Minibinder variants against a YigZ family protein

The target is a YigZ family protein, with the sequence: MTLDAYITVRKDAQAEMEIKRSRFISAVFAVKTEEEAEAHIQRVRKQHWKANHNCFAYIIGKKQEIQKASDDGEPSGTAGVPMLEVLKKRGVCNVLVLVTRYFGGIKLGAGGLIRAYAHAASHGLNAAEVIRQVPADEWSVTVDYHLSGTLENKLHGSIYPLKDVRYSDKVTFILYSNQSDSEAFVDWMTNLTSAKAVIKKTSTLYLQEPVPNPGKQPDDSL

The starting minibinder is: SRRRNRELFMAMLAVFFDLQEQSDEAVFEIMKGKFPALFGEARNADEFQDAFDEWYEARKEDYDE

Co-folded model of the target and the binder:
């Protein structure tokens, strides 16, 4: 049974920015259900009960099928929609972004709010680290000792990460392949060991790949 | 129309997203260039903000849906 890759955040995170004396505190959470998202929303709103606004957007489901956003008293369309658009453009799922605003005395206007909430949401996502969850297989490959040195050398040059090597009466290598490469992996190992390796799929998991942050421009790196 | 206004709002939002780390002046110049019928008379970022806010206030009911 193959799994589908999806894009989400590596970790929960918080970030903060100030725009025209208003504080924007973004909090990003990995969530699997609307119940989890709502629990975080209630908790953050209680924690920041003195804030002028506790706005949010979330996307749940690998097809982004569940989407919700809230302006929480900001002018209509100036907070929730921009934040949801950030989540959609980043391609994430199973992510909640909250942005808490403490008004600083200077009005930003509707355009300013749209930009501020989009920026705060993006800033929070960067802190949480957007990653791609890639389906993978874990393998045990057991060979006689006379093959182990050559095999270990070949594995270092390969696309298959080596997790562990276990020594007993034979040598067992613990490796990963992306599921899309598993058939090629088995063929390659079979050829390398003249069909003498014992190859077993021991588990299925996700491996994480980084996703570059959008909005970063070459000149900004200077 | 409400559909056209929402489509225009989302188009402007997409531009704001692409420019989220840019200065107010850069955003103004780009928005003026992309939407000259709406913002062509603005002379600076503050006038652009006023023009955008006026456009928004006249149509804000269209964004709830």
């Amino acid at each position: 049974m193959t799994l589908d890759a999806y894009i989400t955040v590596r970790k929960d995170a918080q970030a903060e920015m100030e725009i025209k004396r208003s504080r924007f505190i973004s909090a990003v959470f990995a969530v699997k259900t609307e119940e989890e998202a709502e629990a975080h929303i209630q908790r953050v709103r209680k924690q920041h009960w003195k804030a002028n606004h506790n706005c949010f957007a979330y996307i749940i489901g690998k097809k982004q099928e569940i989407q919700k956003a809230s302006d929480d008293g900001e002018p209509s369309g100036t907070a929730g929609v921009p934040m949801l658009e950030v989540l959609k453009k980043r391609g994430v799922c199973n992510v909640l972004v909250l942005v808490t605003r403490y008004f600083g005395g200077i009005k930003l206007g509707a355009g300013g709010l749209i930009r501020a909430y989009a920026h705060a949401a993006s800033h929070g996502l960067n802190a949480a680290e957007v990653i791609r969850q890639v389906p993978a297989d874990e393998w045990s490959v057991t060979v006689d000792y006379h093959l182990s040195g050559t095999l270990e050398n070949k594995l270092h040059g390969s696309i298959y990460p080596l997790k562990d090597v276990r020594y007993s009466d034979k040598v067992t290598f613990i490796l990963y392949s992306n599921q899309s490469d598993s058939e090629a992996f088995v063929d390659w190992m079979t050829n390398l060991t003249s069909a003498k390796a014992v190859i077993k799929k021991t588990s299925t998991l996700y491996l994480q790949e980084p996703v570059p942050n959008p909005g970063k421009q070459p000149d900004d790196s200077l | 129309s409400r559909r056209r206004n929402r489509e225009l709002f989302m188009a402007m939002l997409a531009v704001f997203f692409d420019l989220q780390e840019q200065s107010d002046e850069a955003v103004f110049e780009i928005m003026k260039g992309k939407f000259p019928a709406l913002f062509g008379e603005a002379r600076n970022a503050d006038e652009f903000q006023d023009a955008f806010d006026e456009w928004y206030e006249a149509r804000k009911e269209d964004y709830d849906e």

All structures and effects on binding described here are computer predictions, not measurements.

Round 1 mutates phenylalanine 17 to arginine in the binder's first helix, where the ring rests against the target's Val86 and Lys89. The mutation is predicted to improve binding greatly, and the variant becomes the incumbent, the design on which further mutations are made. Arg17 keeps both contacts and adds packing and a salt bridge with target Glu85, although it sits near the like charge of Lys89. A flexible side chain probably suits this partly charged surface better than a bulky, rigid ring.

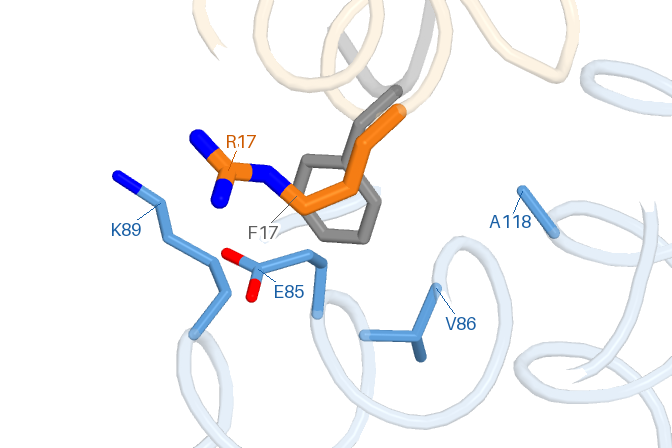
Phenylalanine 17 (gray) to arginine (orange), with target Glu85, Val86, Lys89 and Ala118 in blue. These views use one predicted model apiece and draw its polar contacts as dashes; only those that persist from model to model count as bonds in the text.

Round 2 changes phenylalanine 52 to threonine in the binder's third helix. The phenylalanine lies across target Ala110, Gly111 and Ile114. This is expected to reduce affinity sharply, so the incumbent stays. Thr52 only grazes Gly111, and among several shifts elsewhere, binder Phe9 loses target Ile114 and binder Gln49 loses its hydrogen bond to the backbone of target Leu108. A small polar residue probably cannot cover the nonpolar patch that the ring buries.

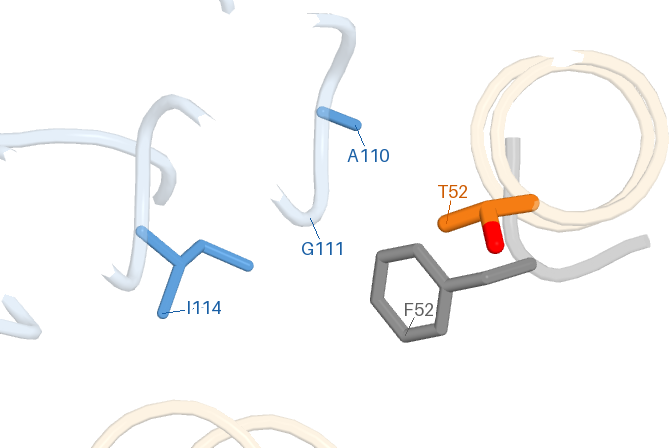
Phenylalanine 52 to threonine, with target Ala110, Gly111 and Ile114.

Round 3 takes tyrosine 63 to phenylalanine, at the end of the third helix, where the tyrosine just brushes target Ser76. The change is expected to enhance affinity and is carried forward with Arg17. Phe63 touches Ser76 just as lightly, while a salt bridge appears elsewhere between binder Asp18 and target Lys89. The local contacts do not explain why removing the hydroxyl helps.

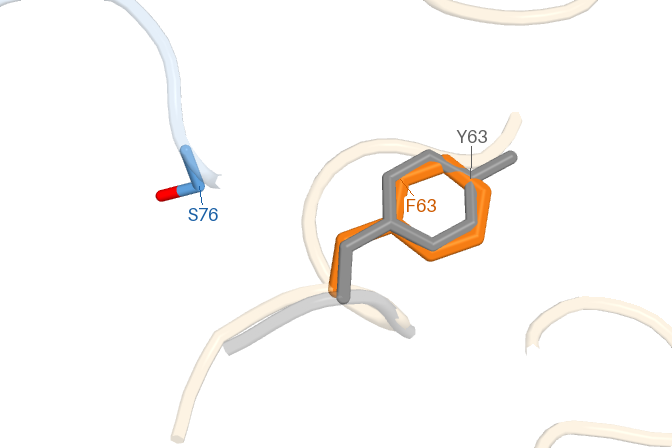
Tyrosine 63 to phenylalanine, beside target Ser76.

In round 4 the mutation is lysine 60 to threonine, at another third-helix position in glancing contact with target Ser76. It is predicted to impair binding severely and is dropped. Thr60 has no lasting contact with the target, and the salt bridges from binder Arg17 to target Glu85 and from binder Asp18 to target Lys89 both disappear. The cause may be indirect: threonine branches close to the backbone and favors helices less than lysine, so it could disturb how the binder sits.

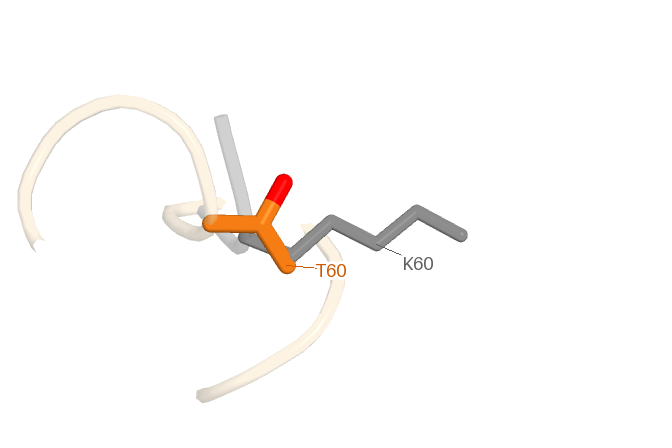
Lysine 60 to threonine, with no target residue near enough to draw.

Round 5 mutates glutamine 20 to histidine in the loop after the binder's first helix. The glutamine leans on target His119 and hydrogen bonds to target Ser122. Predicted binding is essentially unchanged, and the incumbent keeps Gln20. His20 preserves the hydrogen bond and packs against target Ala118, His119 and Ser122, so it appears to be an equivalent polar partner whose broader contact adds little.

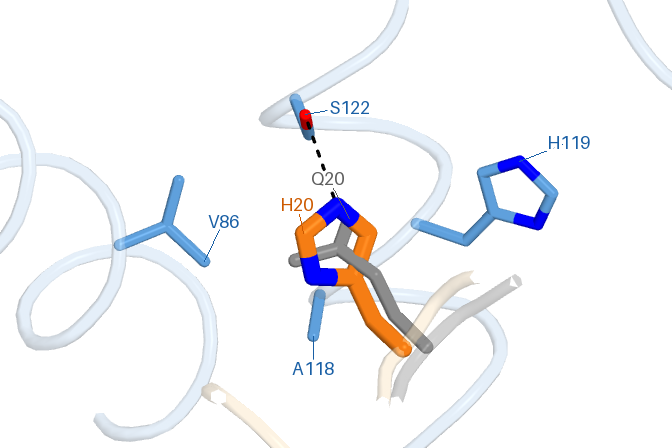
Glutamine 20 to histidine, with target Val86, Ala118, His119 and Ser122.

Round 6 changes glutamate 21 to aspartate, shortening a loop residue that rests against target His119. Affinity is expected to stay about the same, and the mutation is not kept. Asp21 hydrogen bonds to His119 in place of the packing contact, which may be an even exchange between modest interactions.

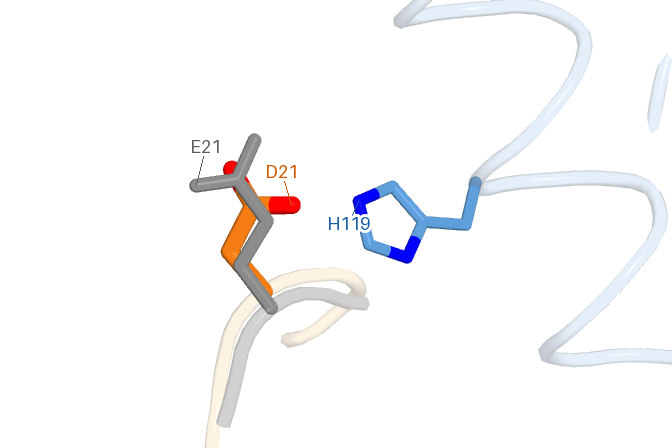
Glutamate 21 to aspartate, beside target His119.

Round 7 tries glutamine 20 to asparagine, again replacing the side chain that meets target His119 and Ser122. This is predicted neither to improve nor to impair binding, so Gln20 remains. The shorter amide still hydrogen bonds to Ser122 and now lies against target Ala118 instead of His119. The loop seems able to reach the serine with side chains of different lengths.

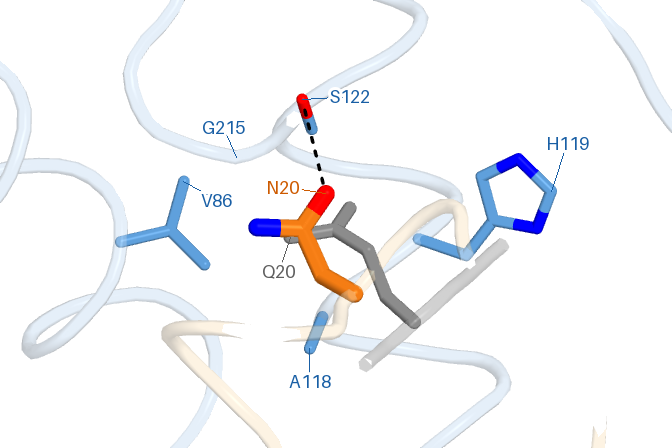
Glutamine 20 to asparagine, with target residues including Ala118, His119 and Ser122.

Round 8 mutates phenylalanine 16 to tyrosine in the first helix, where the ring sits against target Ile114 and Arg115. Little change in affinity is expected, and the incumbent stands. Tyr16 retains both contacts and also meets target Gly111, while binder Val27 loses touch with Arg115. The ring common to both residues probably does the work, and the hydroxyl is simply tolerated.

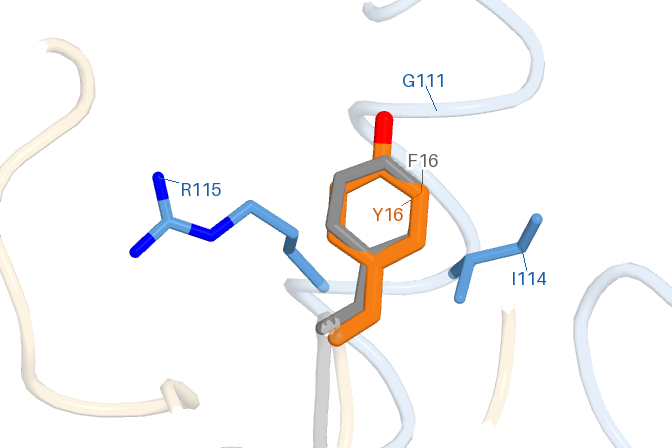
Phenylalanine 16 to tyrosine, with target Gly111, Ile114 and Arg115.

Round 9 takes aspartate 53 to glutamate in the third helix. The aspartate contacts target Gly109 and hydrogen bonds to the backbone of Ala110 and Gly111, at the start of a target helix. The mutation is predicted to leave binding much as it is and is set aside. Glu53 keeps the Gly109 contact and the bond to Ala110 but not the bond to Gly111, which therefore looks dispensable. The bridge from binder Asp18 to target Lys89 also goes, suggesting that it matters little by itself.

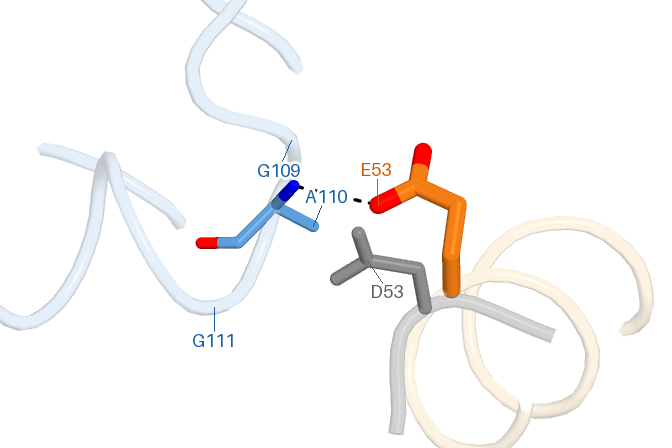
Aspartate 53 to glutamate, with target Gly109, Ala110 and Gly111.

Round 10 changes tyrosine 56 to phenylalanine. This third-helix tyrosine nestles against target Pro75, Thr78 and Ala110 and hydrogen bonds to the backbone of target Ser76. Removing its hydroxyl is expected to reduce affinity greatly, and Tyr56 is retained. Phe56 makes the same packing contacts but cannot form the hydrogen bond, and binder Asp18 again loses its salt bridge. Since that bridge goes without penalty in round 9, the missing bond to the target loop is the likelier cause.

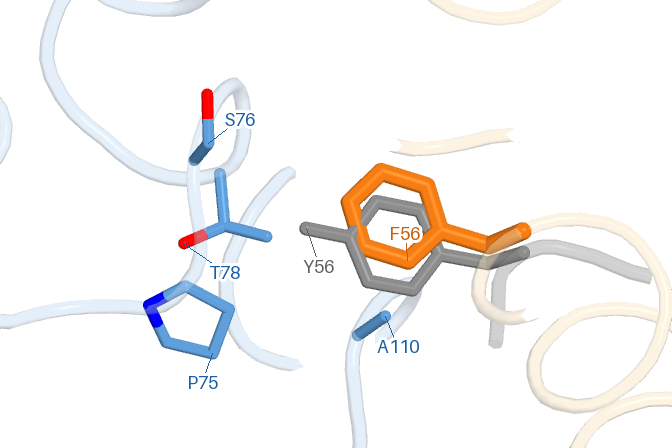
Tyrosine 56 to phenylalanine, with target Pro75, Ser76, Thr78 and Ala110.

Round 11 mutates glutamine 22 to phenylalanine at a binder loop position whose backbone hydrogen bonds to target Arg115. No appreciable effect on binding is predicted, and the incumbent is unchanged. Phe22 makes the same bond, and binder Gln20 picks up a contact with target Ala118. Because position 22 binds through its main chain, the side chain probably matters little.

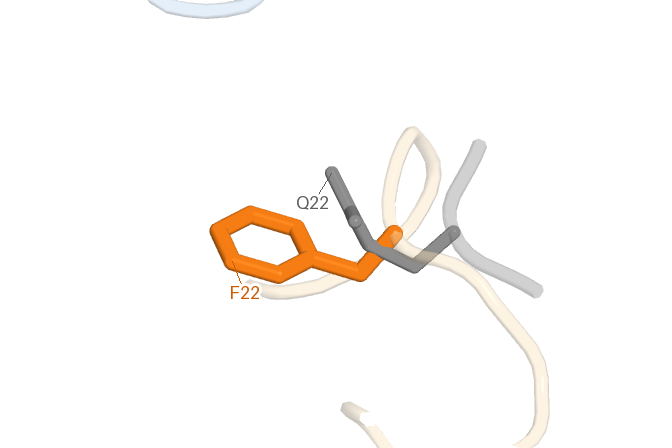
Glutamine 22 to phenylalanine, with no target residue close enough to show.

In round 12 the mutation is aspartate 24 to alanine, in the binder's second helix, where the aspartate forms a salt bridge with target Arg115. Expected affinity holds roughly level, and Asp24 stays. Ala24 scarcely reaches Arg115, binder Val27 loses its contact with that arginine, and binder Gln20 no longer bonds to target Ser122. The salt bridge may be worth little overall, as is common when water can solvate both charges.

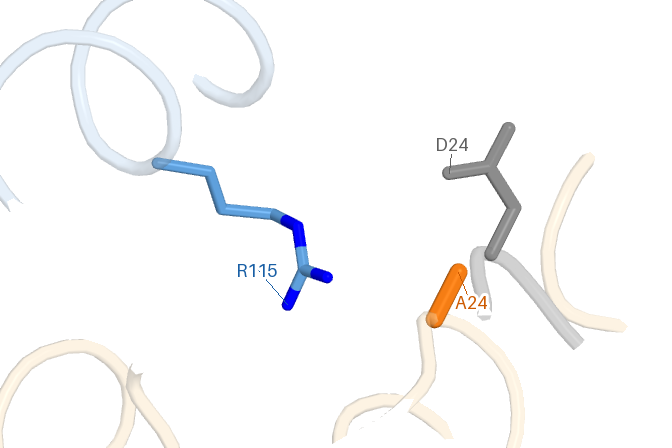
Aspartate 24 to alanine, beside target Arg115.

Round 13 changes arginine 17 to valine. In the incumbent, this arginine lies along target Glu85, Val86 and Lys89, pairing with the glutamate while close to the positive lysine. The mutation is predicted to improve binding, and the variant carrying Val17 and Phe63 becomes the incumbent. Val17 packs against target Pro82, Glu85 and Ala118. Among other adjustments, binder Leu13 takes over from binder Met10 in touching Glu85, and the backbone of binder Leu19 gains a hydrogen bond to target Arg115. A compact nonpolar residue probably fits between the target helices better than either phenylalanine or arginine, and it avoids the repulsion from Lys89, which together may outweigh the lost salt bridge.

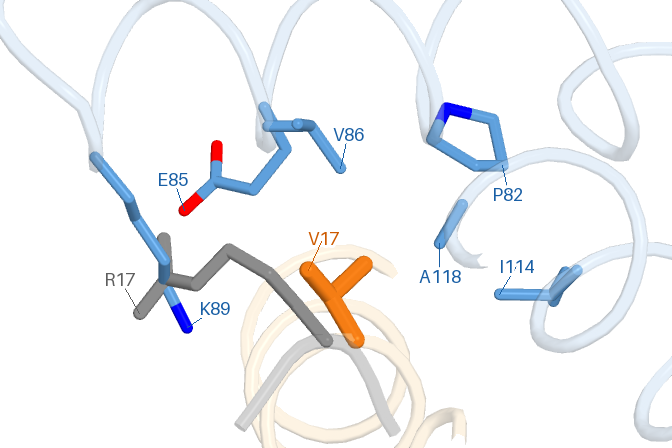
Arginine 17 to valine, with target Pro82, Glu85, Val86, Lys89, Ile114 and Ala118.

Round 14 mutates leucine 13 to threonine in the first helix, where the leucine touches target Val81, Pro82, Glu85 and Ile114. Binding is predicted to be about the same, and Leu13 is kept. Thr13 holds only the Pro82 contact, while binder Val17 gains one with target Val86. The contacts do not readily explain why so much packing can go at no evident cost.

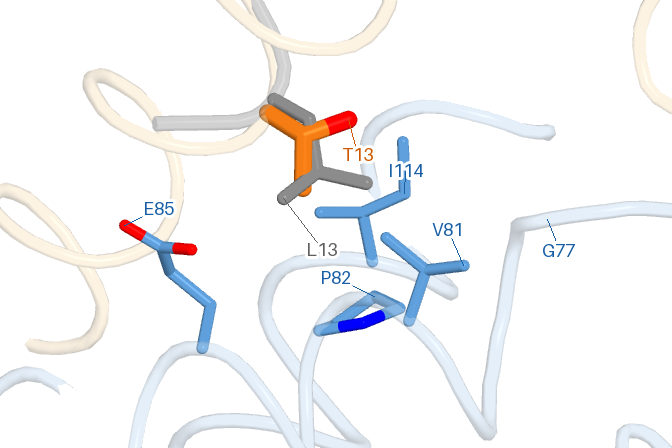
Leucine 13 to threonine, with target Gly77, Val81, Pro82, Glu85 and Ile114.

Round 15 takes glutamate 21 to tyrosine, at the loop position that lies against target His119. This is expected neither to enhance nor to reduce affinity, so it is not adopted. Tyr21 rests on the same histidine. Taken with the aspartate variant, this suggests that neither charge nor size is critical here.

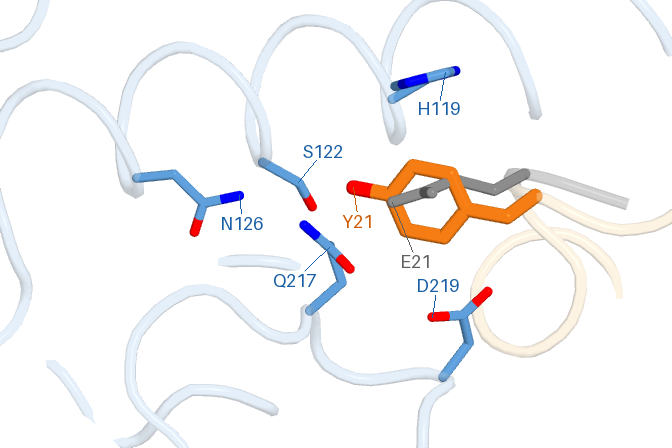
Glutamate 21 to tyrosine, with target residues including His119, Ser122 and Asn126.

Round 16 changes aspartate 53 to isoleucine. In the current incumbent, the aspartate touches target Gly109 and hydrogen bonds to the backbone of target Ala110. Predicted binding hardly moves, and Asp53 remains. Ile53 keeps the Gly109 contact without any hydrogen bond. Although an acidic side chain is a natural partner for the start of a helix, its bond here may only repay the cost of shedding water.

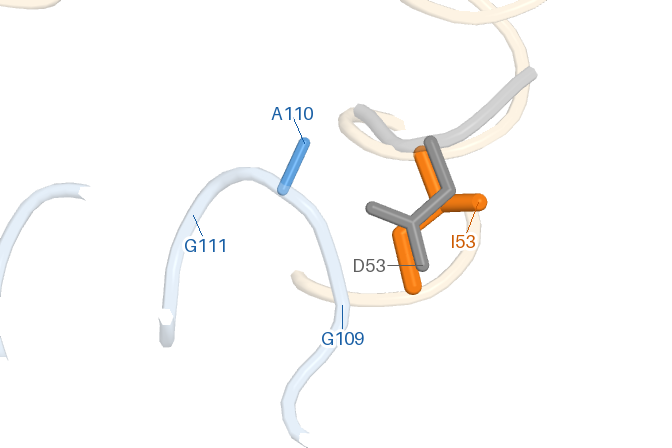
Aspartate 53 to isoleucine, with target Gly109, Ala110 and Gly111.

Round 17 mutates glutamine 20 to leucine. The glutamine now packs against target Ala118 and His119 and hydrogen bonds to target Ser122. The variant is expected to have much the same affinity, and the incumbent stays. Leu20 keeps the packing but gives up the hydrogen bond, while binder Val17 shifts from target Pro82 and Ala118 to Val86. With histidine, asparagine and leucine all comparable to glutamine, the bond to Ser122 appears optional.

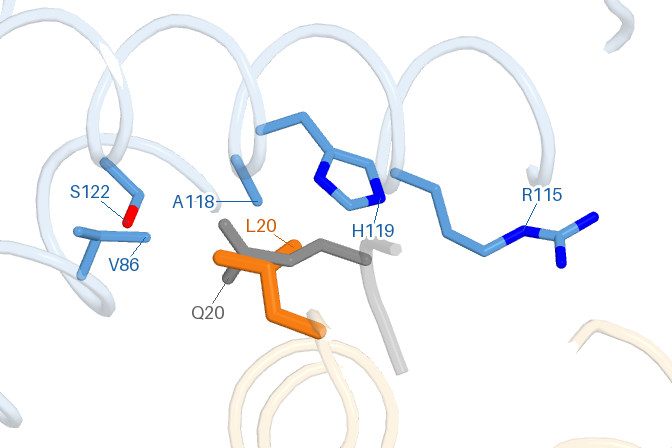
Glutamine 20 to leucine, with target Val86, Arg115, Ala118, His119 and Ser122.

The best design overall is the incumbent from round 13. It differs from the start by phenylalanine 17 to valine and tyrosine 63 to phenylalanine, which together are predicted to improve binding greatly, and its interface is modelled with confidence.

Its sequence is: SRRRNRELFMAMLAVFVDLQEQSDEAVFEIMKGKFPALFGEARNADEFQDAFDEWYEARKEDFDE

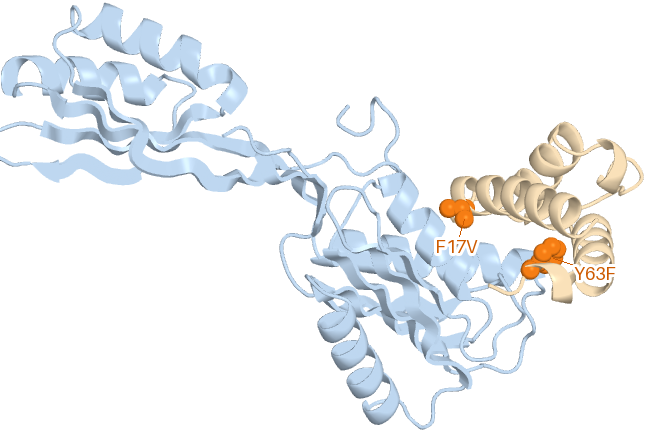
The final complex, with the target in pale blue, the binder in pale orange and binder Val17 and Phe63 as orange spheres.

The predictions favor a binder anchored by aromatic residues on its third helix. Position 52 needs a large nonpolar side chain such as phenylalanine over target Ala110, Gly111 and Ile114, and position 56 needs tyrosine, whose hydroxyl reaches the backbone of target Ser76. On the first helix, position 17 does best with a compact valine against target Pro82, Glu85 and Ala118, followed by arginine and then phenylalanine. Either phenylalanine or tyrosine serves at binder position 16, against target Ile114 and Arg115, while phenylalanine is preferred at position 63 for reasons that remain unclear.

The predictions argue against threonine at binder position 52, loss of the hydroxyl at 56, a bulky phenylalanine at 17, and threonine in place of Lys60, even though that lysine hardly meets the target. Binder positions 13, 20, 21, 22, 24 and 53 each accept the single mutations tried, so they appear to leave room for variation, though none of those changes is expected to enhance affinity.